Mutations in a minibinder against a KTSC domain-containing protein

The target was a KTSC domain-containing protein from Enterobacteriaceae.

Target sequence, possibly a single domain of the protein: MPIIISEPYNYEIIEDNVGRHINVMCGSSALFEVKIPLSLSKSMELIQDKNKLNYFLKQVRDNPQKYIK

Starting binder sequence: SEELEKELEKLEKELVEAIIELVKKFMGEEHAEEIRKIYEEVKKKGEFWEFMFLVMKYLEEKGASKELLEEAKELYEINKEKVREIMAQ

The two are predicted to dock like this:
């Protein structure tokens, strides 16, 4: 529901009853989303610094299994 | 596996073909060829997730109608659901 920041078809940072998350579109041969919980401080870091956001997205996309539980 | 990989590749090609045909219908052959070029680039990079992001950005920049954008979104959503079902097996 409350979207904090969104780039459609790419990623979005949302907040719900359980906290903040980033949804990252991933997949080398398929389309799937990886939902990763964020602390408040981490979410602010990604929101405020595009270079850190891009680096984080690349880390997730390069190895999505690391972030799926 | 190998079976999962083949099914995902089939879904990938089905989405791409459906998007190309949709763009051809609404905007003509030249724009459909640009979508094919986008697919070849993302396939070369191994980053199929980027296909719809680049396609939708291209279509918006070229003045695609709201109807075209909504139909493309529907194809994308159908594909995501099929992928989710296969990966949940």
């Amino acid at each position: 529901m409350p979207i904090i920041i969104s780039e459609p078809y790419n990623y979005e940072i949302i907040e719900d009853n359980v906290g903040r998350h980033i949804n990252v579109m991933c997949g080398s041969s398929a389309l799937f989303e990886v939902k990763i919980p964020l602390s408040l401080s981490k979410s602010m870091e990604l929101i405020q610094d595009k270079n850190k956001l891009n680096y984080f997205l690349k880390q997730v996309r390069d190895n999505p299994q690391k972030y799926i539980k | 596996s190998e079976e999962l990989e083949k099914e995902l590749e089939k879904l990938e090609k089905e989405l791409v073909e459906a998007i190309i045909e949709l763009v051809k219908k609404f905007m003509g052959e030249e724009h459909a060829e640009e979508i094919r070029k986008i697919y070849e680039e993302v396939k070369k990079k191994g980053e199929f997730w980027e296909f719809m992001f680049l396609v939708m950005k291209y279509l918006e920049e070229k003045g695609a109608s709201k109807e075209l954008l909504e139909e493309a979104k529907e194809l994308y959503e159908i594909n995501k659901e099929k992928v989710r079902e296969i990966m949940a097996q």

All structures and binding effects described here were predicted by computation, and none is an experimental finding.

The first mutant combined Y76F and N79I in the binder's fourth helix. Tyr76 lay against the target's Tyr9, Met25 and Leu31, while Asn79 only grazed that leucine. The pair was predicted to be very harmful, and the starting design remained the running best. No reliable bound arrangement emerged, so the contacts could not show whether the lost hydroxyl or the branched isoleucine was responsible.

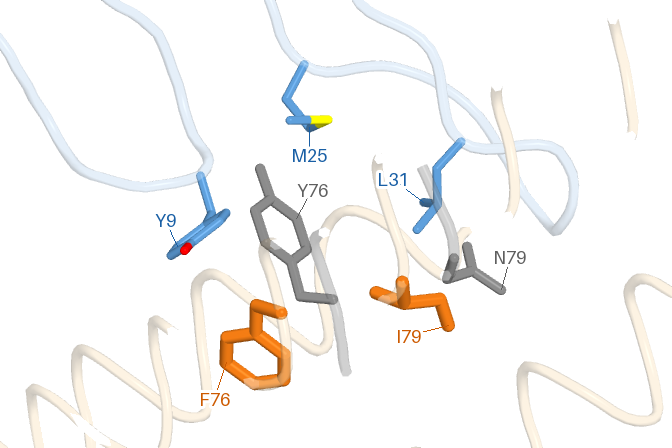
Y76F and N79I with the target's Tyr9, Met25 and Leu31, showing old side chains in gray, new ones in orange and target residues in blue. Each close-up shows one of several predicted models, with close polar atoms joined by dashes; some don't hold up in repeat predictions, and the text doesn't count them.

Next came K6R in the first helix and E50K in the third, where neither original residue kept any lasting contact with the target. The change was predicted to be harmless but no improvement, and was not kept. Neither new side chain engaged the target. Elsewhere, binder Met52 met target Tyr9 and binder Trp49 left target Asn10, with little net effect.

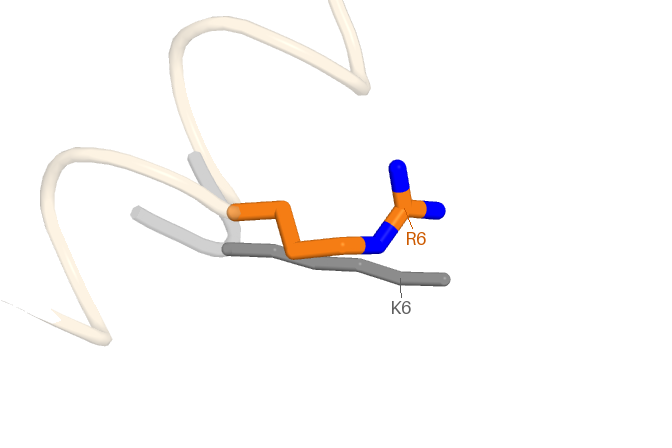
K6R, with no target residue near enough to be drawn.

F48Y was paired with N79L. The binder's Phe48, in the third helix, made backbone hydrogen bonds with the target's Gly27 and Ser28 and nestled against Ser29, Ala30 and Leu31 in the same loop; Asn79 brushed target Leu31. This mutant was predicted to be strongly harmful. Leu79 packed against target Leu31, but Tyr48 lost the backbone bond to target Ser28, suggesting that even an added hydroxyl could disturb the fit to the loop.

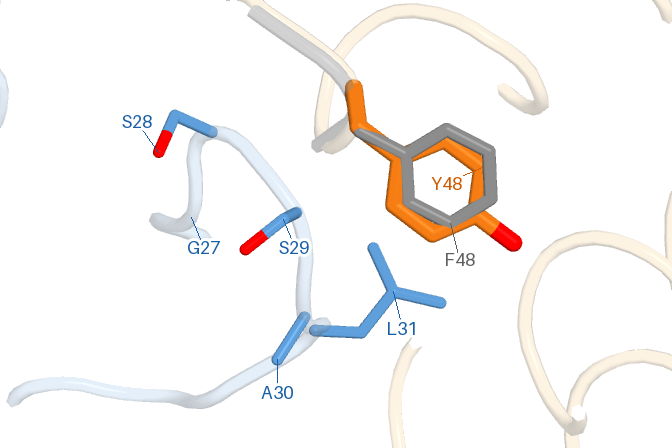
F48Y beside the target loop from Gly27 to Leu31.

M56L and K80L replaced a third-helix methionine resting on target Tyr9 and a fourth-helix lysine salt-bridged to target Glu33. Together they were predicted to be very harmful. Leu56 touched the target's Pro8 and Tyr9, and Leu80 traded the salt bridge for packing against its Leu31, Phe32 and Glu33. A leucine beside a carboxylate may have been unfavorable, though either mutation could have caused the loss.

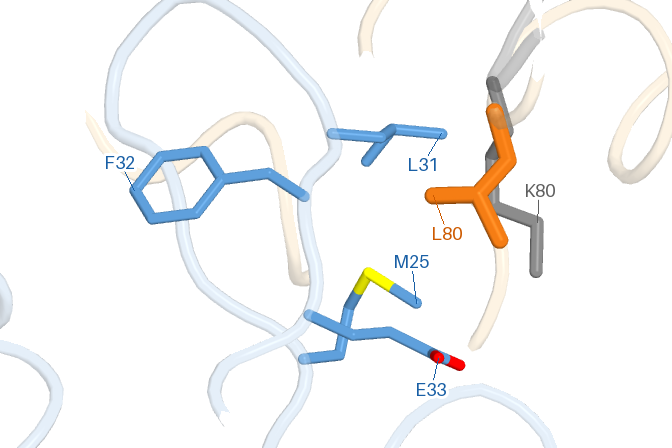
K80L with the target's Met25, Leu31, Phe32 and Glu33.

In the following mutant, M56V altered the methionine on target Tyr9, and V83T a fourth-helix valine on target Ala30. The combination was predicted to be helpful and became the running best, carrying both mutations forward. Val56 still touched target Tyr9, now joined by binder Met52, while Thr83 only skimmed the target's Ala30 and Leu31. A compact valine may have let the tyrosine settle better against the helix, but its contribution could not be separated from the threonine's.

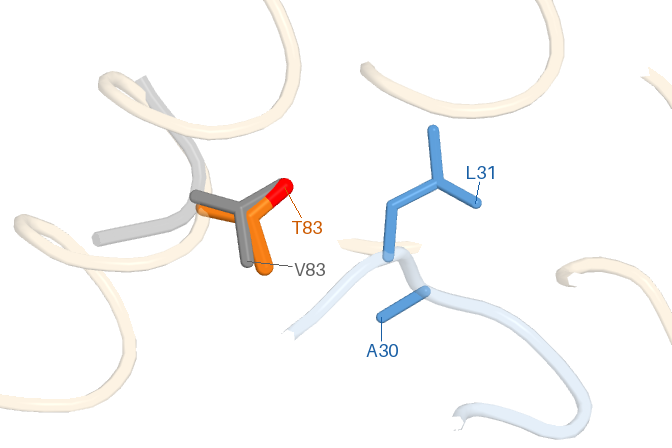
V83T next to the target's Ala30 and Leu31.

On that background, L8F changed a first-helix leucine lying on target Ala30, and N79Q lengthened the asparagine near target Leu31. The predicted effect was neutral, so neither was retained. Phe8 reached target Ser29 as well, Gln79 leaned on target Leu31, and binder Glu12 hydrogen-bonded to the serine. Binder Phe48 lost contact with target Ala30, however, perhaps offsetting these gains.

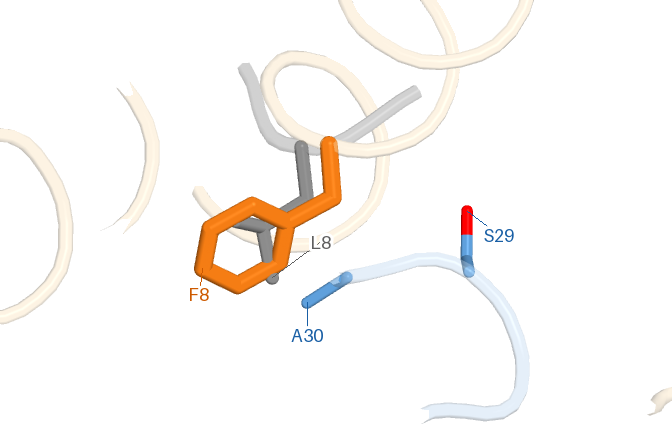
L8F with the target's Ser29 and Ala30.

G46R and F48I changed a loop glycine in faint contact with target Ser28 and the phenylalanine running along the target's Gly27 to Leu31. Compared with the running best, they were predicted to be highly harmful. Both new residues packed against target Ser28, but position 48 lost its backbone bond there. Isoleucine, branched close to the backbone, was probably a poor substitute for a flat ring, and losing the flexible glycine may also have mattered.

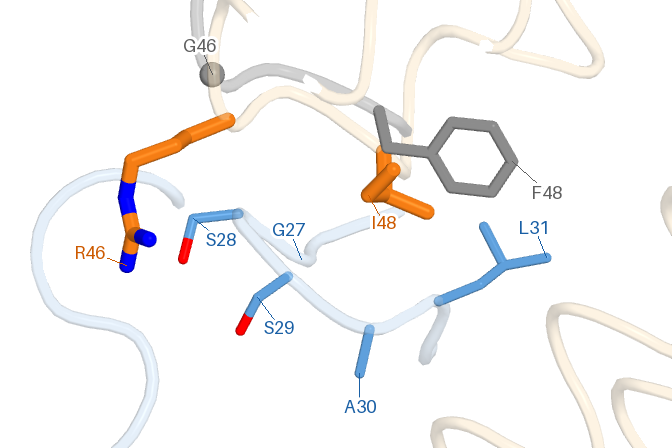
F48I and G46R alongside target residues Gly27 to Leu31.

Another mutant joined E47Y to K80Q. The binder's loop residue Glu47 sat near the similarly charged Asp62 of the target, and Lys80 paired with target Glu33. A large harmful effect was predicted. Tyr47 made only glancing contacts, and Gln80 gave up the salt bridge to touch target Leu31 and hydrogen-bond to its backbone. Any relief of charge repulsion was apparently outweighed, although the contacts did not establish by what.

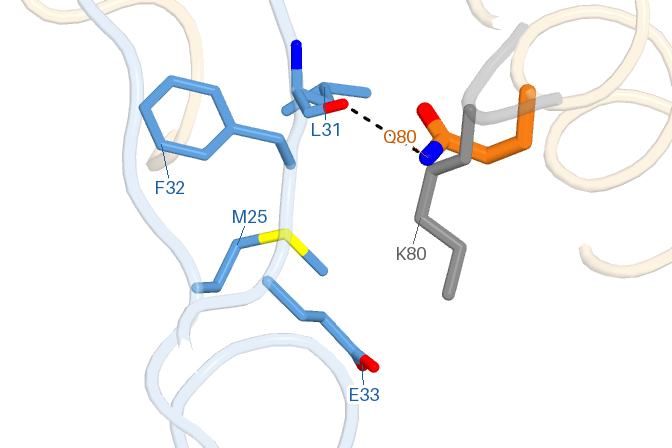
K80Q among the target's Met25, Leu31, Phe32 and Glu33.

Y76F then returned with K80V, altering the tyrosine on the target's Tyr9, Met25 and Leu31 and the lysine bridging to its Glu33. This pair was predicted to be harmless, though without a gain, and the running best stood. Phe76 preserved the tyrosine's packing, while Val80 scarcely reached target Leu31. Neither the hydroxyl nor the salt bridge seemed essential here. That cast suspicion on N79I in the first mutant, and argued against blaming the earlier Lys80 results on lost charge alone.

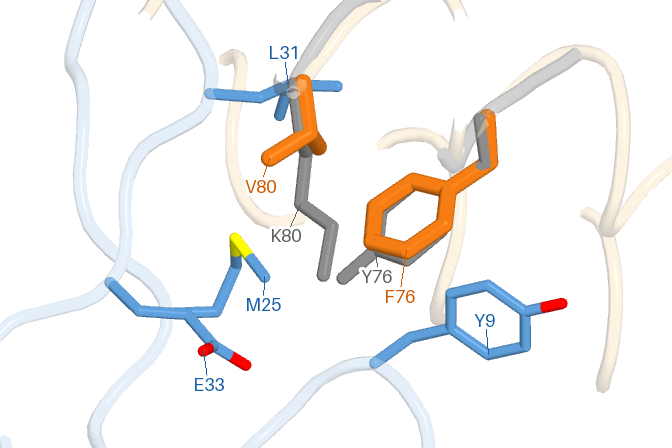
Y76F and K80V with the target's Tyr9, Met25, Leu31 and Glu33.

E12Y and K73T changed peripheral residues of the first and fourth helices, which lightly touched target Ser29 and Tyr9, respectively. They were predicted to be very harmful. Tyr12 lay on target Leu31, Thr73 hydrogen-bonded to target Tyr9, and binder Arg84 paired with target Glu33. Meanwhile, binder Phe48 lost both the leucine contact and its backbone bond to target Ser28. The new tyrosine may have competed for the loop and shifted the pose.

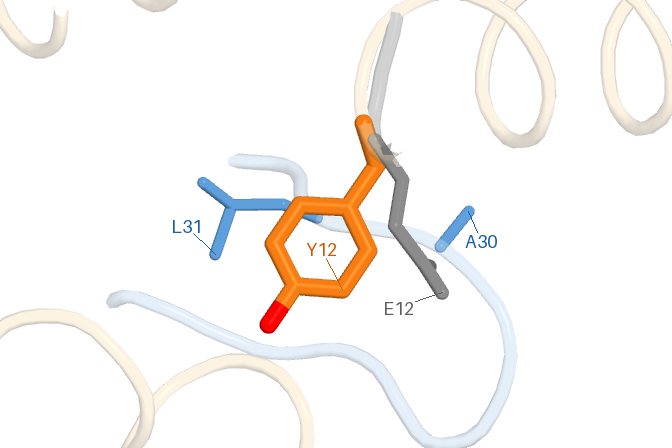
E12Y near the target's Ala30 and Leu31, with the old binder superimposed on the new pose.

F53K replaced a third-helix ring that covered the target's Glu7, Tyr9 and Asn10, while V56M put methionine back in place of the valine on that tyrosine. The mutant was predicted to be harmful. Met56 kept the tyrosine contact, but Lys53 touched only target Asn10 and formed no salt bridge with target Glu7. Lost nonpolar packing was a plausible cause, as was the reversal at position 56.

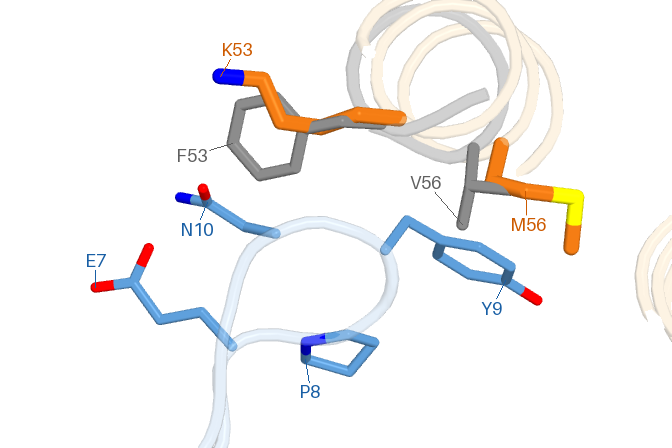
F53K and V56M facing the target's Glu7, Pro8, Tyr9 and Asn10.

F48W and W49F swapped neighboring aromatics. Phe48 lined the target loop, and Trp49 contacted the target's Asn10, Met25, Cys26, Gly27 and Arg61, with a backbone bond to the glycine. The exchange was predicted to be severely harmful. Trp48 lost the backbone bond to target Gly27 and the contact with target Ala30, and Phe49 no longer reached target Asn10. Ring size and shape seemed to matter beyond aromatic character.

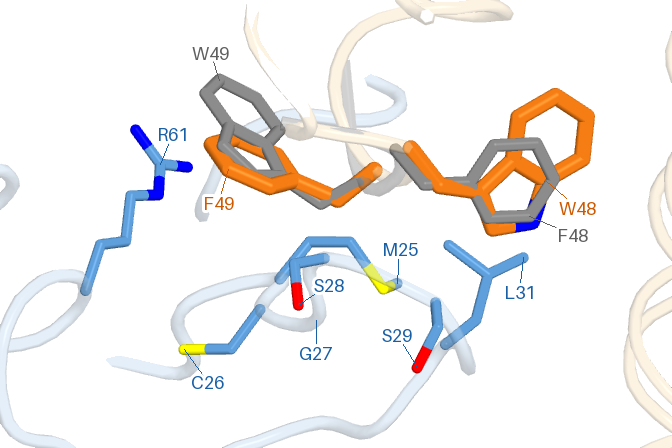
W49F and F48W with the target's Met25 to Ser29, Leu31 and Arg61.

With L15R and W49T, the changes fell on a first-helix leucine just within reach of target Leu31 and the tryptophan lying against target Met25 to Gly27, Asn10 and Arg61. These were predicted to be very harmful, and the binder could not be placed with confidence. A small threonine probably could not replace the broad indole surface, although the new arginine might also have been disruptive.

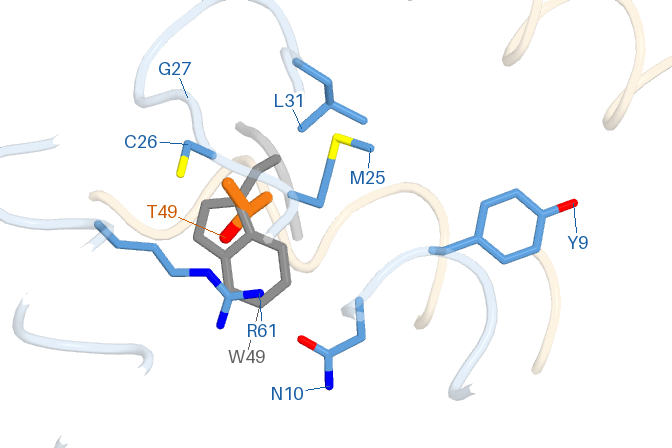
W49T with the target's Tyr9, Asn10, Met25 to Gly27, Leu31 and Arg61.

E12R was combined with T83E. Glu12 had only slight contact with target Ser29, as did Thr83 with target Ala30 and Leu31. The prediction was for a harmful effect. Arg12 hydrogen-bonded to the serine and Glu83 to the leucine's backbone, yet binder Phe48 came away from the target's Ser29 and Ala30. The new polar bonds may have been gained at the expense of more useful packing.

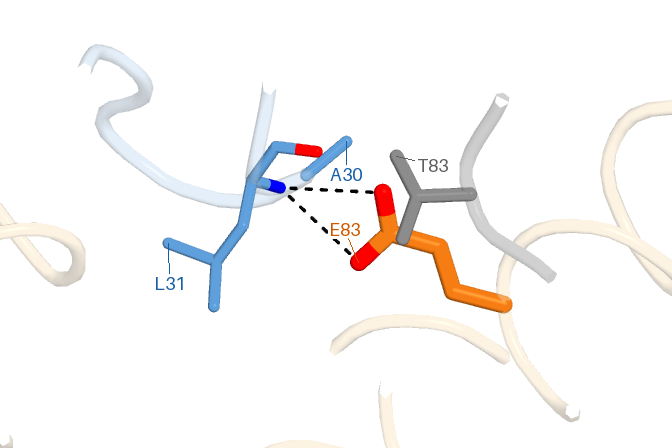
T83E beside the target's Ala30 and Leu31.

F48R and F53L replaced both the phenylalanine on the target's Gly27 to Leu31 loop and the one over its Glu7, Tyr9 and Asn10. This combination was predicted to be strongly harmful. Arg48 hydrogen-bonded to the loop backbone but did not pack against target Leu31, and binder Trp49 lost its backbone bond to target Gly27. Leu53 still touched target Tyr9 and Asn10, making the charged, flexible arginine the likelier cause.

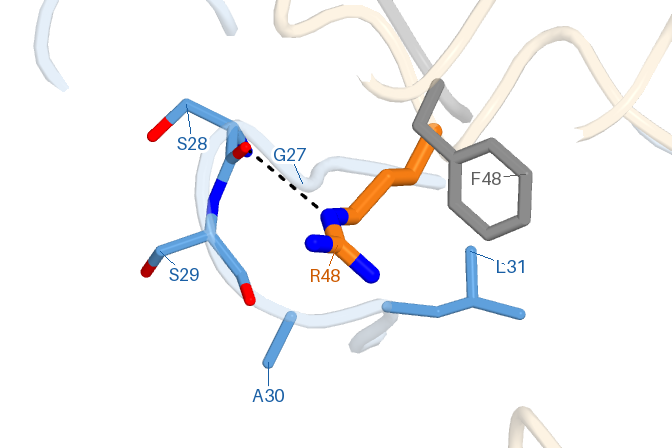
F48R against the target segment from Gly27 to Leu31.

F48K changed the same loop-binding phenylalanine, accompanied by L69I at a fourth-helix site with no consistent target contact. The two were predicted to be very harmful. No dependable pose was available to explain this, but lysine would be expected to cover the target's nonpolar Ala30 and Leu31 poorly.

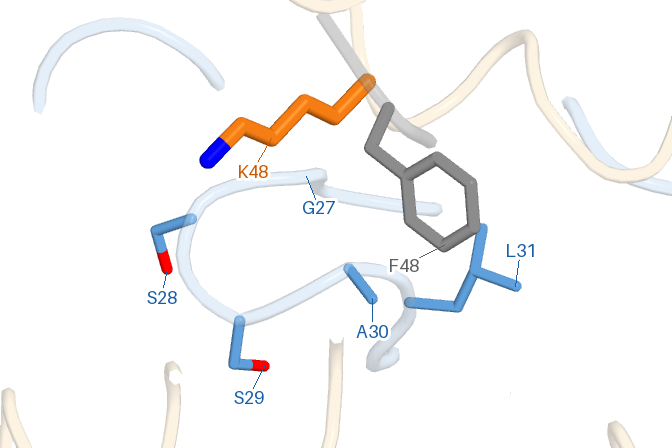
F48K with the target's Gly27, Ser28, Ser29, Ala30 and Leu31.

F48H and N79K put histidine in place of the phenylalanine on the target loop and lysine in place of the asparagine bordering target Leu31. The predicted effect was highly harmful. Lys79 rested on that leucine, but His48 touched only target Ser28 and made none of the former backbone bonds. A smaller, more polar ring seemed unable to hold the loop, with the caveat that position 79 had changed too.

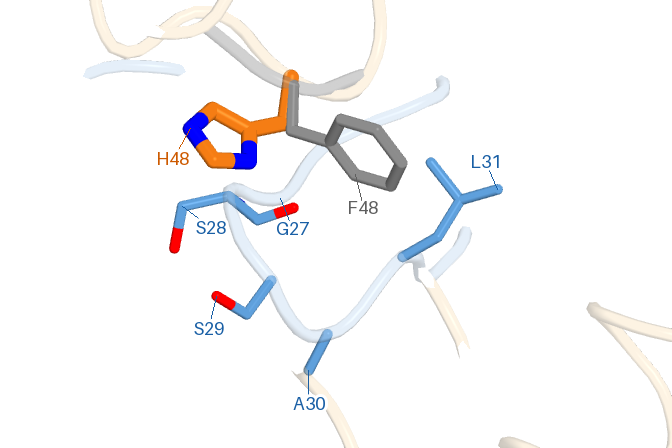
F48H near target residues Gly27 to Leu31.

E50A removed a third-helix charge that had no stable target contact, and F53L replaced the ring on the target's Glu7, Tyr9 and Asn10. Predicted to be helpful, this mutant became the running best. Leu53 retained the target's Tyr9 and Asn10 but left Glu7, which formed a salt bridge with binder Lys57; binder Trp49 lost its contact with target Asn10. The smaller leucine may have made room for the ion pair, while alanine may have steadied the helix. Neither was tested alone.

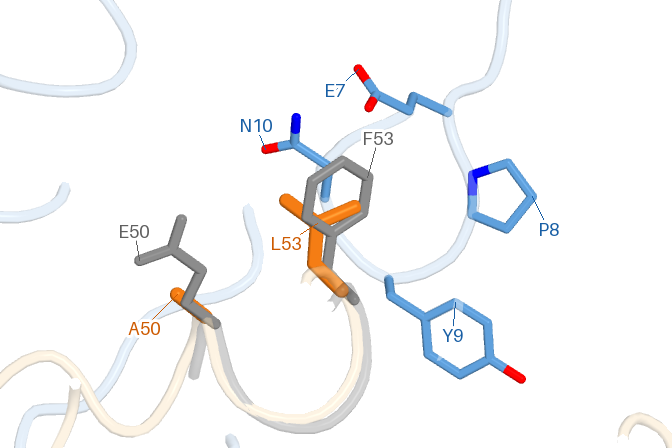
F53L and E50A with the target's Glu7, Pro8, Tyr9 and Asn10.

From there, L53A shortened the leucine on target Tyr9 and Asn10, and N79Y enlarged the asparagine at the edge of target Leu31. They were predicted to be very harmful and were not kept. Ala53 touched only target Tyr9, and the salt bridge from binder Lys57 disappeared. Tyr79 pressed on target Leu31, while binder Phe48 lost its bond to target Ser28 and its contact with target Ala30. Too little bulk at one site or too much at the other could have shifted the binder.

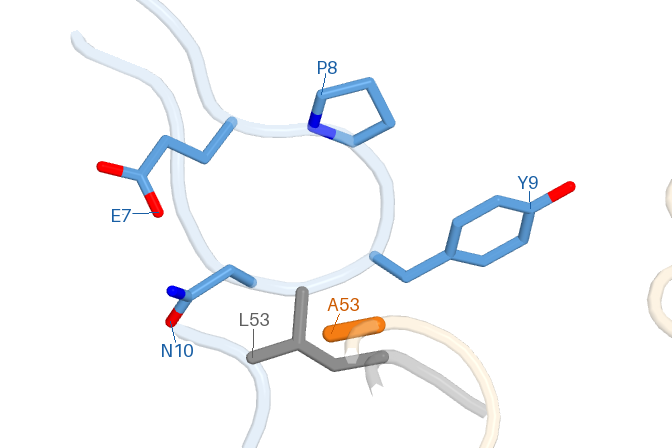
L53A opposite target residues Glu7 to Asn10.

The best design overall carried E50A, F53L, M56V and V83T. It was predicted to bind better than the starting design, with a confidently modelled interface.

Final binder sequence: SEELEKELEKLEKELVEAIIELVKKFMGEEHAEEIRKIYEEVKKKGEFWAFMLLVVKYLEEKGASKELLEEAKELYEINKEKTREIMAQ

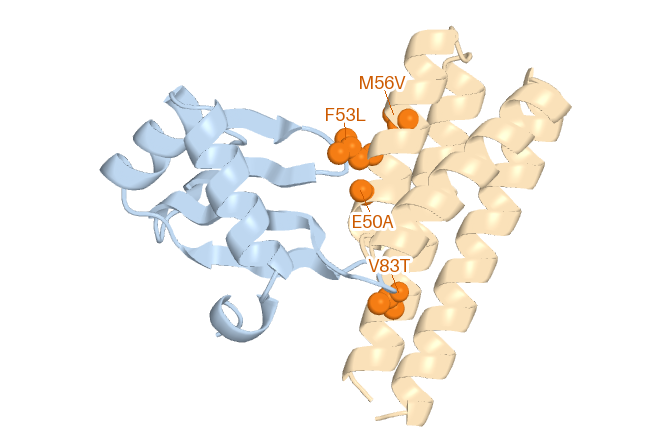
The whole final complex, with the target in pale blue, the binder in pale orange and side chains that differ from the start as orange spheres.

The predictions favored a binder built around Phe48 and Trp49, with backbone bonds to the target's Gly27 and Ser28 and rings covering its Met25 to Leu31 stretch and Arg61. Every mutant replacing either residue fared far worse, although each carried a second mutation. Around target Tyr9, they favored moderately sized nonpolar side chains, namely binder Met52, Leu53 and Val56, with Lys57 pairing with target Glu7. On the binder's fourth helix, either tyrosine or phenylalanine served at position 76, and the Lys80 salt bridge appeared dispensable when valine took its place. Binder Leu8 and Met87 added nonpolar contacts with target Ala30 and Phe32, respectively.

The predictions argued against lysine or alanine at binder position 53 and large hydrophobic residues or lysine at position 79, where only the amides asparagine and glutamine appeared in designs that held up. Again, that evidence came from paired mutations. New contacts around the rim brought no predicted gain when they loosened the hold of binder Phe48 on the target loop.